Nanobody swaps against methylated-DNA--protein-cysteine methyltransferase

The nanobody covered a largely helical surface of methylated-DNA--protein-cysteine methyltransferase, with an arginine, a tryptophan and several histidines, bordered by loops bearing a lysine and a phenylalanine. All structures and binding effects here were computed, so they are plausible estimates and not measurements.

Target sequence: MNTQTEFSQEVLKLIKSIPRGKVITYGDIARLAGHPHGARGVGWLLHSCTKSHNLPWQRVLKSRGALSFPANSHHYLLQKELLEKEDIIIINGHVDLKKYSWDGEP

Starting nanobody: QVQLVESGGGLVQPGGSLRLSCAASGFTLSGYVMIWVRQAPGKGPEWIAYIDPKGKIERDDSTKGRFTISRDNAKNTLYLQMTSLKPEDTALYYCAREEEGSEMLFYRGPGTQVTVSS

The two are predicted to dock like this:
């Protein structure tokens, strides 16, 4: 079936697969799922499905490794706390993607 | 105070067309990333298209040739023009606004139902 459910299913599968201690950007998930311009679609899926699918939402970052929320907001502080529990270092609201980025391989 | 109200849905035969509207209040629509999404019963949610403040449009490939996002800044309204509708397009259609500074949080409306059936 050639439907949008294939992109959504692939995105959810990728997000569920991000290893502990690794991160990936919205844009890279979209690219790996076959739609390199679909980063906002990835954001929407996280918004809609994180609770129901128990997704590791903290591991998905904005471009250049920026945390996903305004600095010092509630969700920013929660994301920071969760990543630090995974031994990921955050400096000035950013994660070093050279060190922590997941390449999409199992 | 942010409100989004979708309209224009309904029952349409395969091959038909509809234009959905999303009336925004409490904010200036052109200042935000705005997105159309849909969800069919028993299916996961799907993104369709978004438009950013600079007017850049991105569309999911599966509906790209049939669905077009646009906006009218004077009316503070977002549109989704749908053509060549198929039964698989049956879903509840929502507009959503990205929350400032986040790519993961959105405000959305209650949605408008589109049913494609003969």
């Amino acid at each position: 079936m050639n439907t949008q459910t294939e992109f959504s299913q692939e995105v959810l599968k990728l997000i569920k697969s991000i290893p502990r201690g690794k991160v990936i950007t919205y844009g890279d998930i979209a690219r790996l799922a076959g739609h390199p311009h679909g980063a906002r679609g990835v954001g929407w899926l996280l918004h809609s499905c994180t609770k129901s699918h128990n997704l590791p939402w903290q591991r998905v970052l904005k471009s250049r490794g920026a945390l996903s929320f305004p600095a010092n907001s509630h969700h920013y502080l929660l994301q920071k706390e969760l990543l630090e529990k995974e031994d990921i270092i955050i400096i000035n609201g950013h994660v070093d993607l050279k060190k922590y980025s997941w390449d999409g391989e199992p | 105070q942010v409100q989004l109200v979708e309209s224009g849905g309904g029952l349409v035969q395969p091959g038909g067309s509809l234009r959905l509207s999303c009336a925004a209040s409490g904010f200036t629509l052109s200042g935000y990333v705005m997105i159309w999404v849909r969800q069919a019963p028993g299916k996961g949610p799907e993104w369709i298209a978004y438009i950013d403040p600079k007017g850049k449009i991105e569309r999911d490939d599966s509906t790209k040739g049939r669905f077009t996002i646009s906006r009218d800044n004077a009316k503070n309204t977002l549109y989704l023009q749908m053509t060549s509708l198929k039964p698989e397009d049956t879903a509840l259609y929502y507009c959503a606004r990205e929350e400032e500074g986040s790519e993961m949080l959105f405000y959305r409306g209650p949605g408008t139902q589109v049913t494609v059936s003969s």

Numbering is sequential along each chain, not by an antibody scheme. At the start, the binder's framework lay against the target's N-terminal segment and Trp44, and its CDR3 reached from target Arg40 to Phe69 and His75. Each design was built on, and compared with, the best one so far, called the working design.

Design 1. The swaps p.Glu100Lys + p.Phe106Trp changed a glutamate that grazed target Pro70 and a phenylalanine lying against target Gly43, Trp44 and His47. Computed binding went up, and this became the working design. Lys100 still only brushed the proline, while Trp106 touched target Arg40, Trp44 and His47. The broader indole ring may have covered this helix better, although neither swap was tested alone.

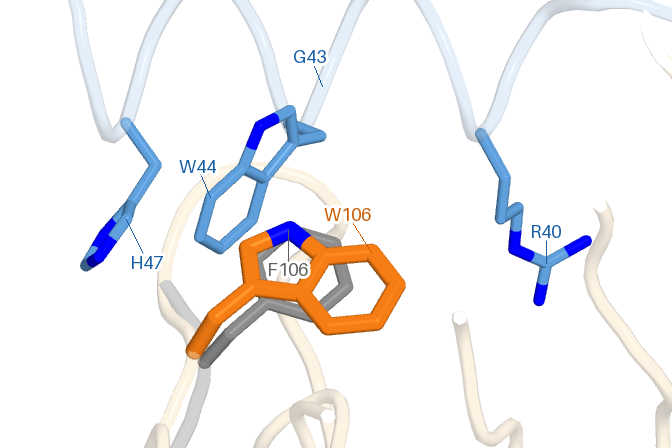
The p.Phe106Trp swap near target Arg40, Gly43, Trp44 and His47, with the old side chain gray, the new one orange and target residues blue. Here and below, any dashes link polar atoms that lie close in one sampled model; only those that persist from model to model count as bonds in the text.

Design 2. In CDR2, p.Tyr50Arg replaced a tyrosine that hydrogen-bonded to the backbone of target His37 and rested on target Arg40. The design ranked far lower and was dropped. The binder could not be placed reliably, so no new contacts could be read. A positive charge beside the target's arginine may have been repelled.

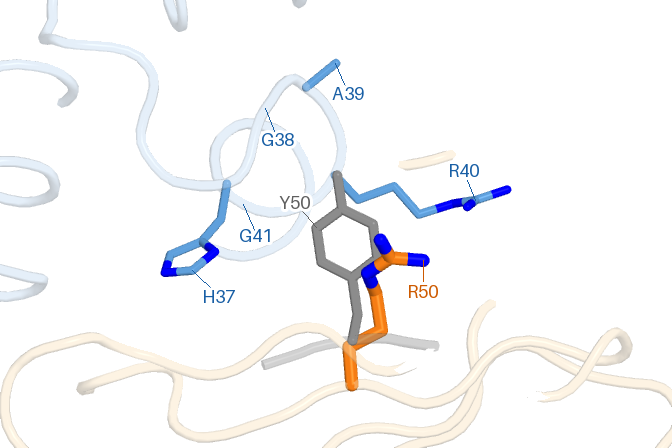
The p.Tyr50Arg swap beside target His37 through Gly41.

Design 3. With p.Trp106Tyr, a phenol replaced the indole touching target Arg40, Trp44 and His47. The modelled interaction got weaker, and tryptophan stayed. Tyr106 kept the latter two contacts and hydrogen-bonded to the backbone of target Arg40, but no longer packed against that residue. Added hydrogen bonding apparently did not make up for a smaller ring.

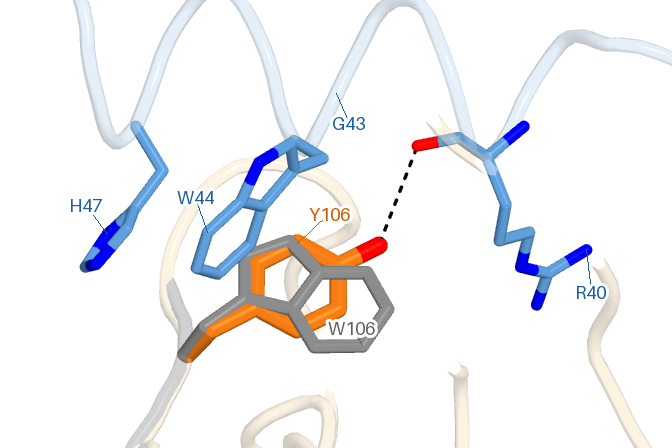
The p.Trp106Tyr swap among target Arg40, Gly43, Trp44 and His47.

Design 4. The pair p.Tyr50Arg + p.Met104Asp altered the tyrosine at target His37 and Arg40, and a methionine nestled among target Leu46, Thr50, Trp57 and Phe69. Computed binding fell sharply, and the pair was discarded. No dependable pose emerged. Aspartate would seem ill suited to that mostly hydrophobic pocket, but binder Arg50 had already caused a large drop alone.

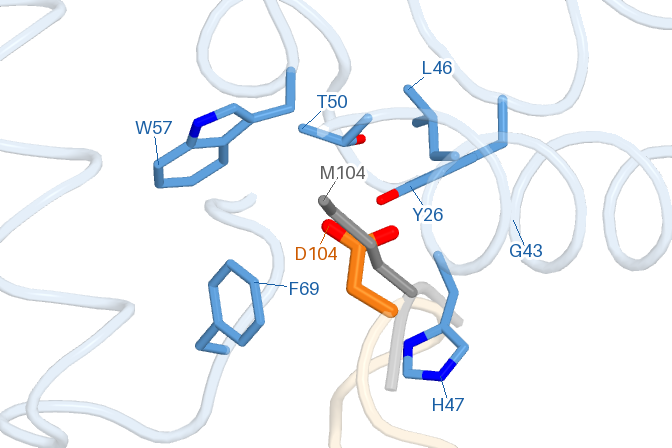
The p.Met104Asp swap with target Leu46, Thr50, Trp57 and Phe69.

Design 5. In p.Val33Trp + p.Met104Ile, the CDR1 valine had touched target Arg40, and the methionine had occupied the pocket by target Trp57. The swaps were expected to reduce affinity greatly and were not kept. Trp33 still met the arginine, while Ile104 retained target Leu46 and Phe69 but lost Thr50 and Trp57. The branched isoleucine may have lacked reach, or the tryptophan may have been too bulky.

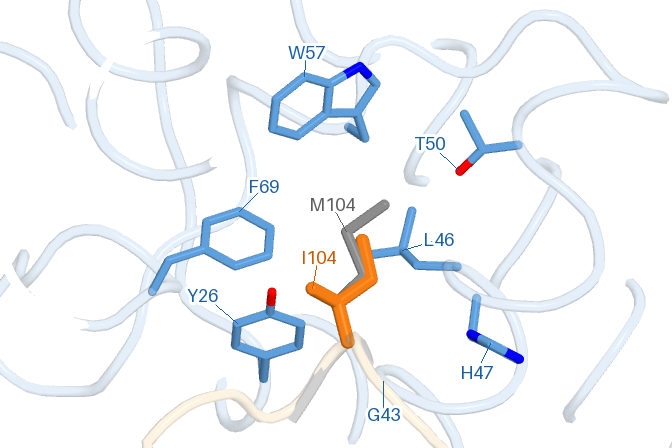
The p.Met104Ile swap with target Leu46, Thr50, Trp57 and Phe69.

Design 6. The swaps p.Ile35Val + p.Tyr50Leu changed a CDR1 isoleucine resting on target Trp44 and the tyrosine at target His37 and Arg40. This ranked far below the working design, which stood. Val35 had no lasting target contact, and Leu50 touched the arginine but could not supply the hydroxyl's hydrogen bond. Either loss could have mattered.

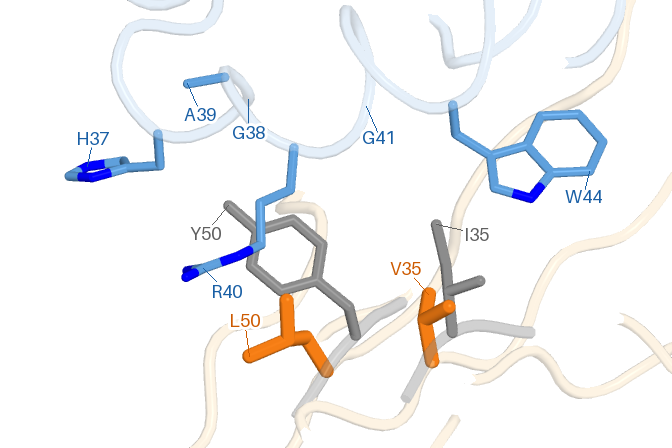
The p.Ile35Val + p.Tyr50Leu swaps near target His37, Arg40 and Trp44.

Design 7. Here p.Tyr50His + p.Glu98Met replaced the same tyrosine and a CDR3 glutamate salt-bridged to target Arg40. The pair was predicted to be harmless but offered no clear gain, so it was not adopted. Both new side chains lay against the arginine, without the salt bridge or the bond to target His37. Neither interaction was therefore indispensable here, perhaps because new contacts, including those of binder Trp47 with target Ser8 and His35, compensated.

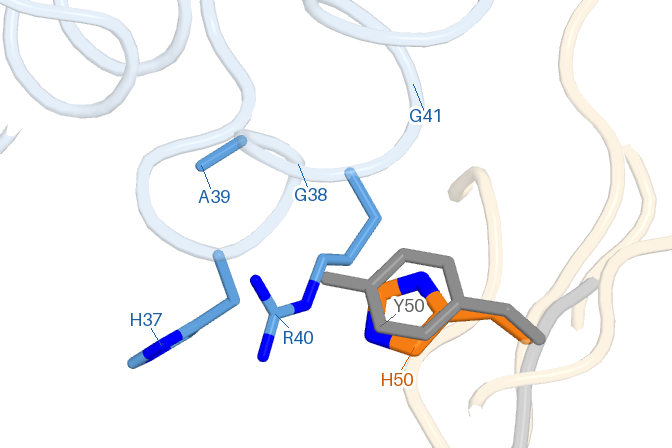
The p.Tyr50His swap beside target His37 through Gly41.

Design 8. In CDR3, p.Glu103Tyr replaced a glutamate that touched target Tyr26 and formed a salt bridge with target Arg40. The modelled interaction got stronger, making this the working design. Tyr103 lay against target Tyr26, Ala39, Arg40 and Lys62 and hydrogen-bonded to the arginine, while binder Tyr50 gained a bond to that arginine's backbone. The ring probably filled the site more fully while still offering a polar partner.

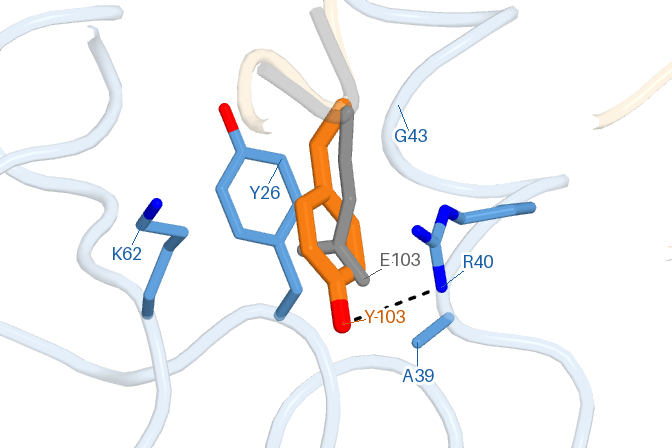
The p.Glu103Tyr swap among target Tyr26, Ala39, Arg40 and Lys62.

Design 9. The swap p.Ser102Met lengthened a CDR3 side chain that sat against target Phe69. Computed binding went down, so serine was retained. Met102 touched both Phe69 and Pro70 of the target and no contact was lost, which left the decline unexplained.

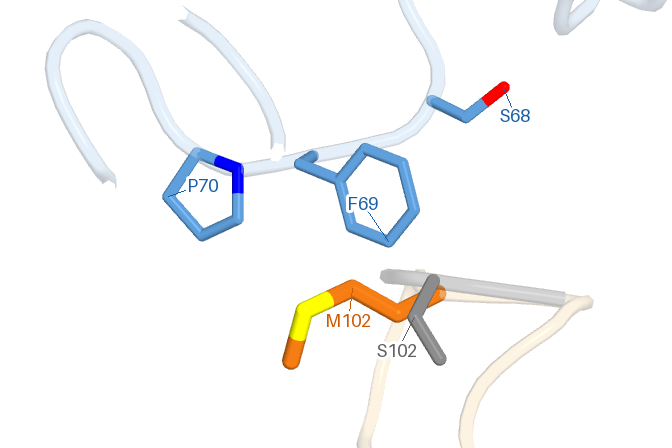
The p.Ser102Met swap beside target Ser68, Phe69 and Pro70.

Design 10. With p.Tyr50Phe + p.Leu105Arg, the changes fell on the tyrosine bonded to the backbones of target His37 and Arg40, and a leucine against target Phe69 and His75. They were predicted to be very harmful and were set aside. Phe50 lost both hydrogen bonds, while Arg105 kept the leucine's partners and added a bond to target His75. Binder Tyr103 also lost its bond to target Arg40. The missing hydroxyl or the added charge could have been responsible.

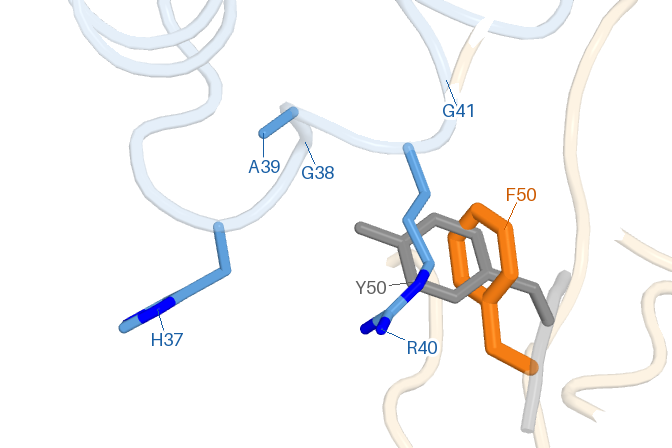
The p.Tyr50Phe swap beside target His37 through Gly41.

Design 11. The swaps p.Tyr103Glu + p.Trp106Phe restored two starting residues, replacing rings that together spanned target Tyr26, Ala39, Arg40, Trp44, His47 and Lys62. The design ranked lower, and both rings stayed. Glu103 regained its salt bridge, but neither position packed against target Arg40 any longer. This agreed with designs 1 and 8 in suggesting that broad rings suited the arginine's surroundings.

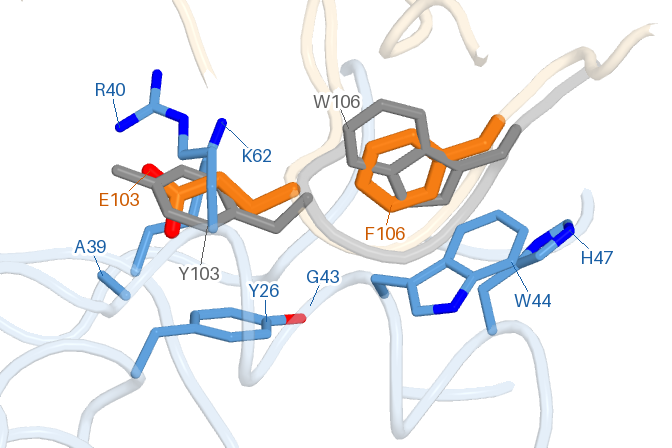
The p.Tyr103Glu + p.Trp106Phe swaps with target Tyr26, Arg40, Trp44, His47 and Lys62.

Design 12. On its own, p.Ile35Val took one carbon from the side chain touching target Trp44. The modelled interaction became much weaker, and isoleucine was kept. Val35 made no stable target contact, and binder Tyr103 lost its bond to target Arg40 and its contact with target Lys62. The extra carbon was probably needed to reach the tryptophan, and this swap alone could have accounted for design 6.

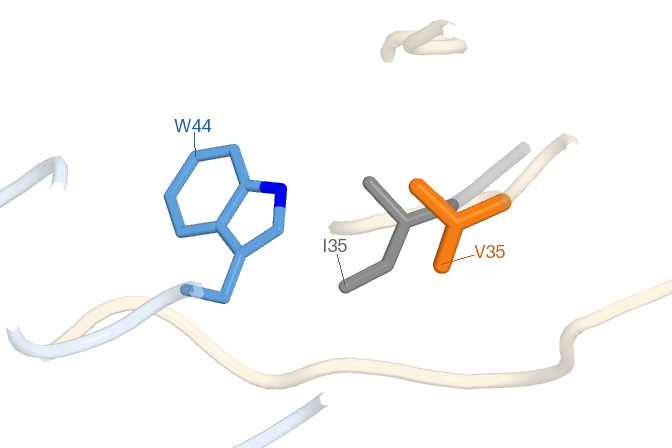
The p.Ile35Val swap next to target Trp44.

Design 13. The pair p.Ile35Thr + p.Gly101Ala changed the isoleucine on target Trp44 and a CDR3 glycine whose backbone bonded to target Lys62. It was expected to reduce affinity and was not carried forward. Ala101 preserved the backbone bond, whereas Thr35, like valine, had no steady hold on the target. Short reach was again a likely cause, though the contacts did not clearly show why this drop was milder.

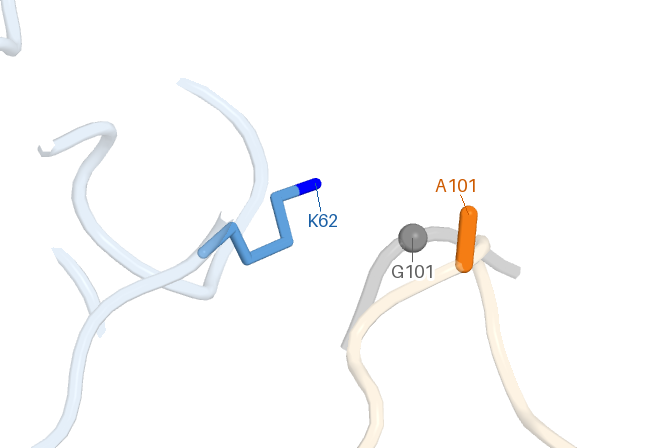
The p.Gly101Ala swap next to target Lys62.

Design 14. In p.Glu58Arg + p.Leu105Ile, the CDR2 glutamate had rested on target His37 and the leucine on target Phe69 and His75. Computed binding declined, leaving the working design unchanged. Both new residues kept those partners, although binder Tyr50 lost its bond to the backbone of target Arg40. The effects of charge reversal and altered branching could not be separated.

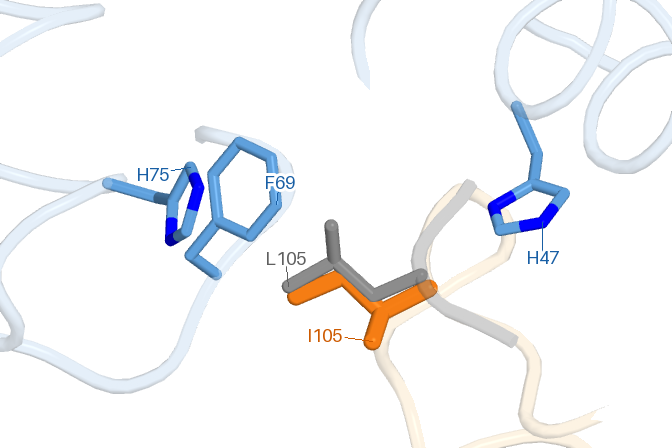
The p.Leu105Ile swap with target His47, Phe69 and His75.

Design 15. The swaps p.Glu58Lys + p.Glu98Gln replaced two acids, one against target His37 and one salt-bridged to target Arg40. The design ranked much lower and was dropped. Lys58 gained a hydrogen bond to the histidine, and Gln98 held the arginine by a hydrogen bond only. Because design 7 had tolerated losing this salt bridge, the positive charge at binder position 58, or glutamine's failure to pack as methionine had, seemed likelier explanations.

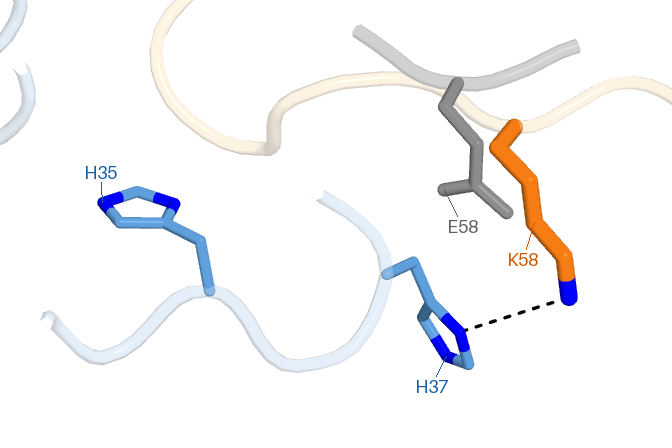
The p.Glu58Lys swap near target His35 and His37.

Design 16. With p.Ser102Asp + p.Tyr103Thr, the serine on target Phe69 changed along with the tyrosine among target Tyr26, Ala39, Arg40 and Lys62. Predicted affinity dropped steeply, and neither swap was kept. Asp102 still touched the phenylalanine, but Thr103 reached only target Tyr26. Loss of the ring probably contributed, and the aspartate may have added to the cost.

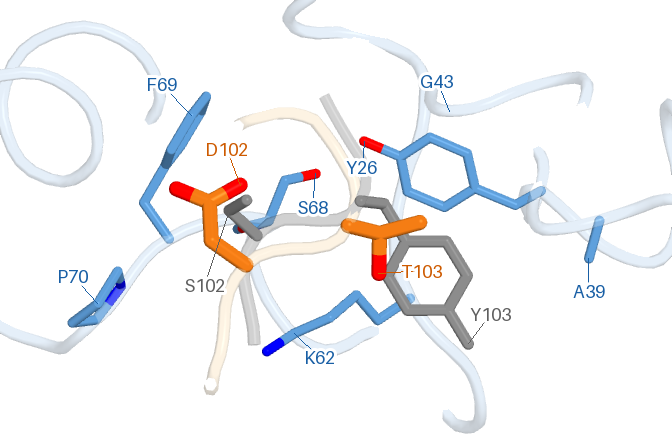
The p.Ser102Asp + p.Tyr103Thr swaps with target Tyr26, Ala39, Lys62 and Phe69.

Design 17. The swap p.Tyr103Asn put an amide in place of the ring that spanned target Tyr26, Ala39, Arg40 and Lys62. It was predicted to be harmful, so tyrosine remained. Asn103 touched only target Tyr26, which suggested that polarity without length was not enough.

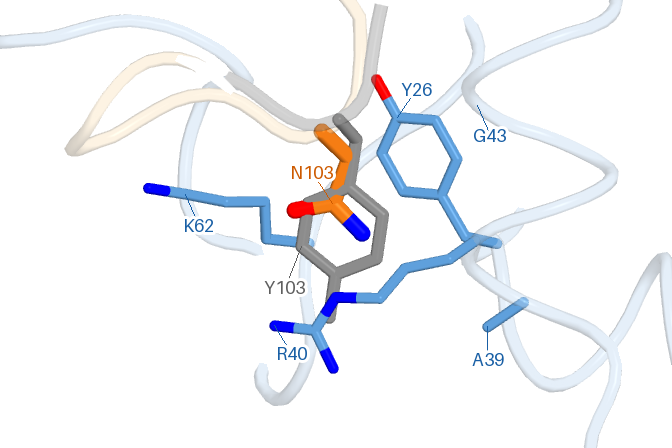
The p.Tyr103Asn swap among target Tyr26, Ala39, Arg40 and Lys62.

Design 18. At the same site, p.Tyr103Leu made an aliphatic residue of the tyrosine bonded to target Arg40. The modelled interaction weakened, and the working design stood. Leu103 touched all the tyrosine's neighbours but made no hydrogen bond, and binder Tyr50 lost its bond to the arginine's backbone. The site appeared to prefer bulk and a polar tip together.

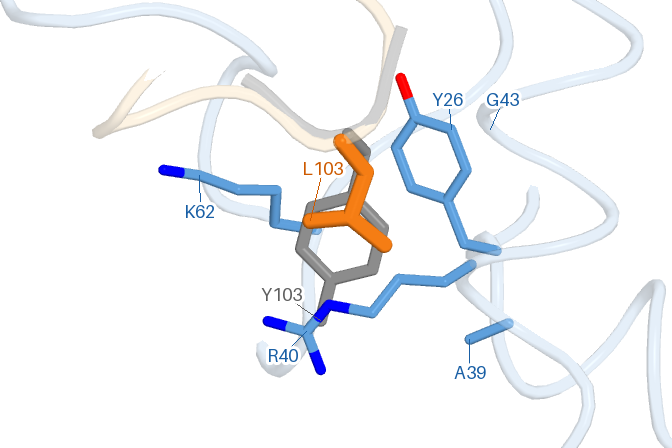
The p.Tyr103Leu swap among target Tyr26, Ala39, Arg40 and Lys62.

Design 19. The pair p.Lys100Tyr + p.Gly101Asp changed the lysine that grazed target Pro70 and the glycine bonded through its backbone to target Lys62. It was expected to enhance affinity and became the working design. Tyr100 settled against the proline, and Asp101 kept the backbone bond while forming salt bridges with target Arg40 and Lys62. Both ring packing and charge pairing plausibly helped, but their shares were not isolated.

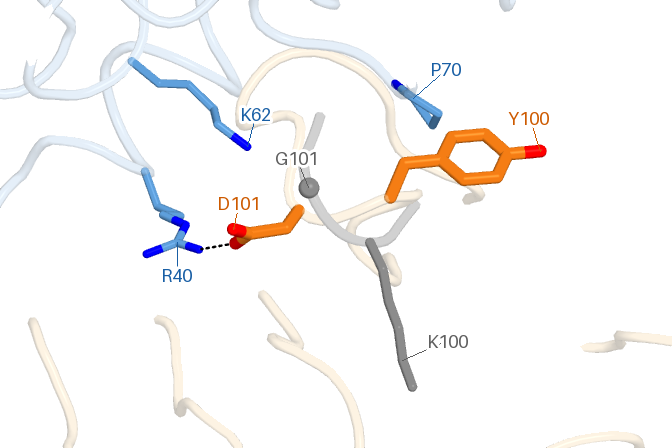
The p.Lys100Tyr + p.Gly101Asp swaps with target Arg40, Lys62 and Pro70.

Design 19 was the best overall and ranked far above the start, with a confidently predicted interface. Relative to the starting nanobody, it carried p.Glu100Tyr + p.Gly101Asp + p.Glu103Tyr + p.Phe106Trp, all in CDR3.

Final nanobody: QVQLVESGGGLVQPGGSLRLSCAASGFTLSGYVMIWVRQAPGKGPEWIAYIDPKGKIERDDSTKGRFTISRDNAKNTLYLQMTSLKPEDTALYYCAREEYDSYMLWYRGPGTQVTVSS

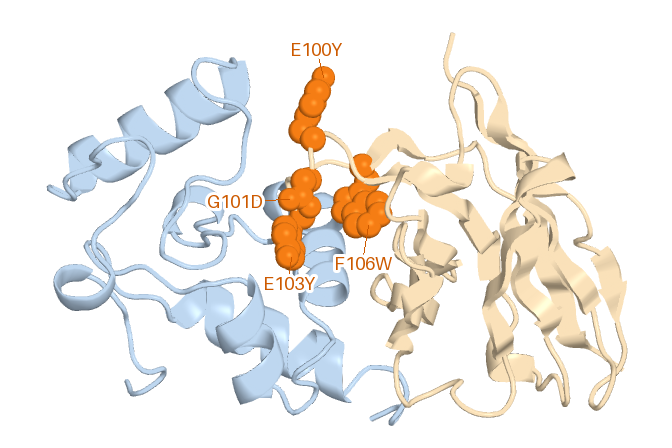
The final complex, with the target pale blue, the binder pale orange and side chains that differ from the start as orange spheres.

The predictions favored a binder that surrounded target Arg40 with aromatic rings and acids: Tyr50, Tyr103 and Trp106 for packing, and Glu98 and Asp101 for salt bridges, with Asp101 also reaching target Lys62. Single swaps supported tyrosine over glutamate, asparagine or leucine at binder position 103, tryptophan over tyrosine at 106, and isoleucine over valine at 35, where it met target Trp44. Paired swaps gave less direct support for a long, flexible Met104 in the hydrophobic pocket, Leu105 against target Phe69 and His75, and Tyr100 on target Pro70.

The predictions argued against shortening binder position 35, placing methionine at 102 or placing arginine at 50. Designs with a positive charge at 58 or 105 also ranked lower, always alongside another swap. Binder Tyr50 and Glu98 could be exchanged together for histidine and methionine with little computed change, and extra contacts or hydrogen bonds did not by themselves ensure stronger predicted binding.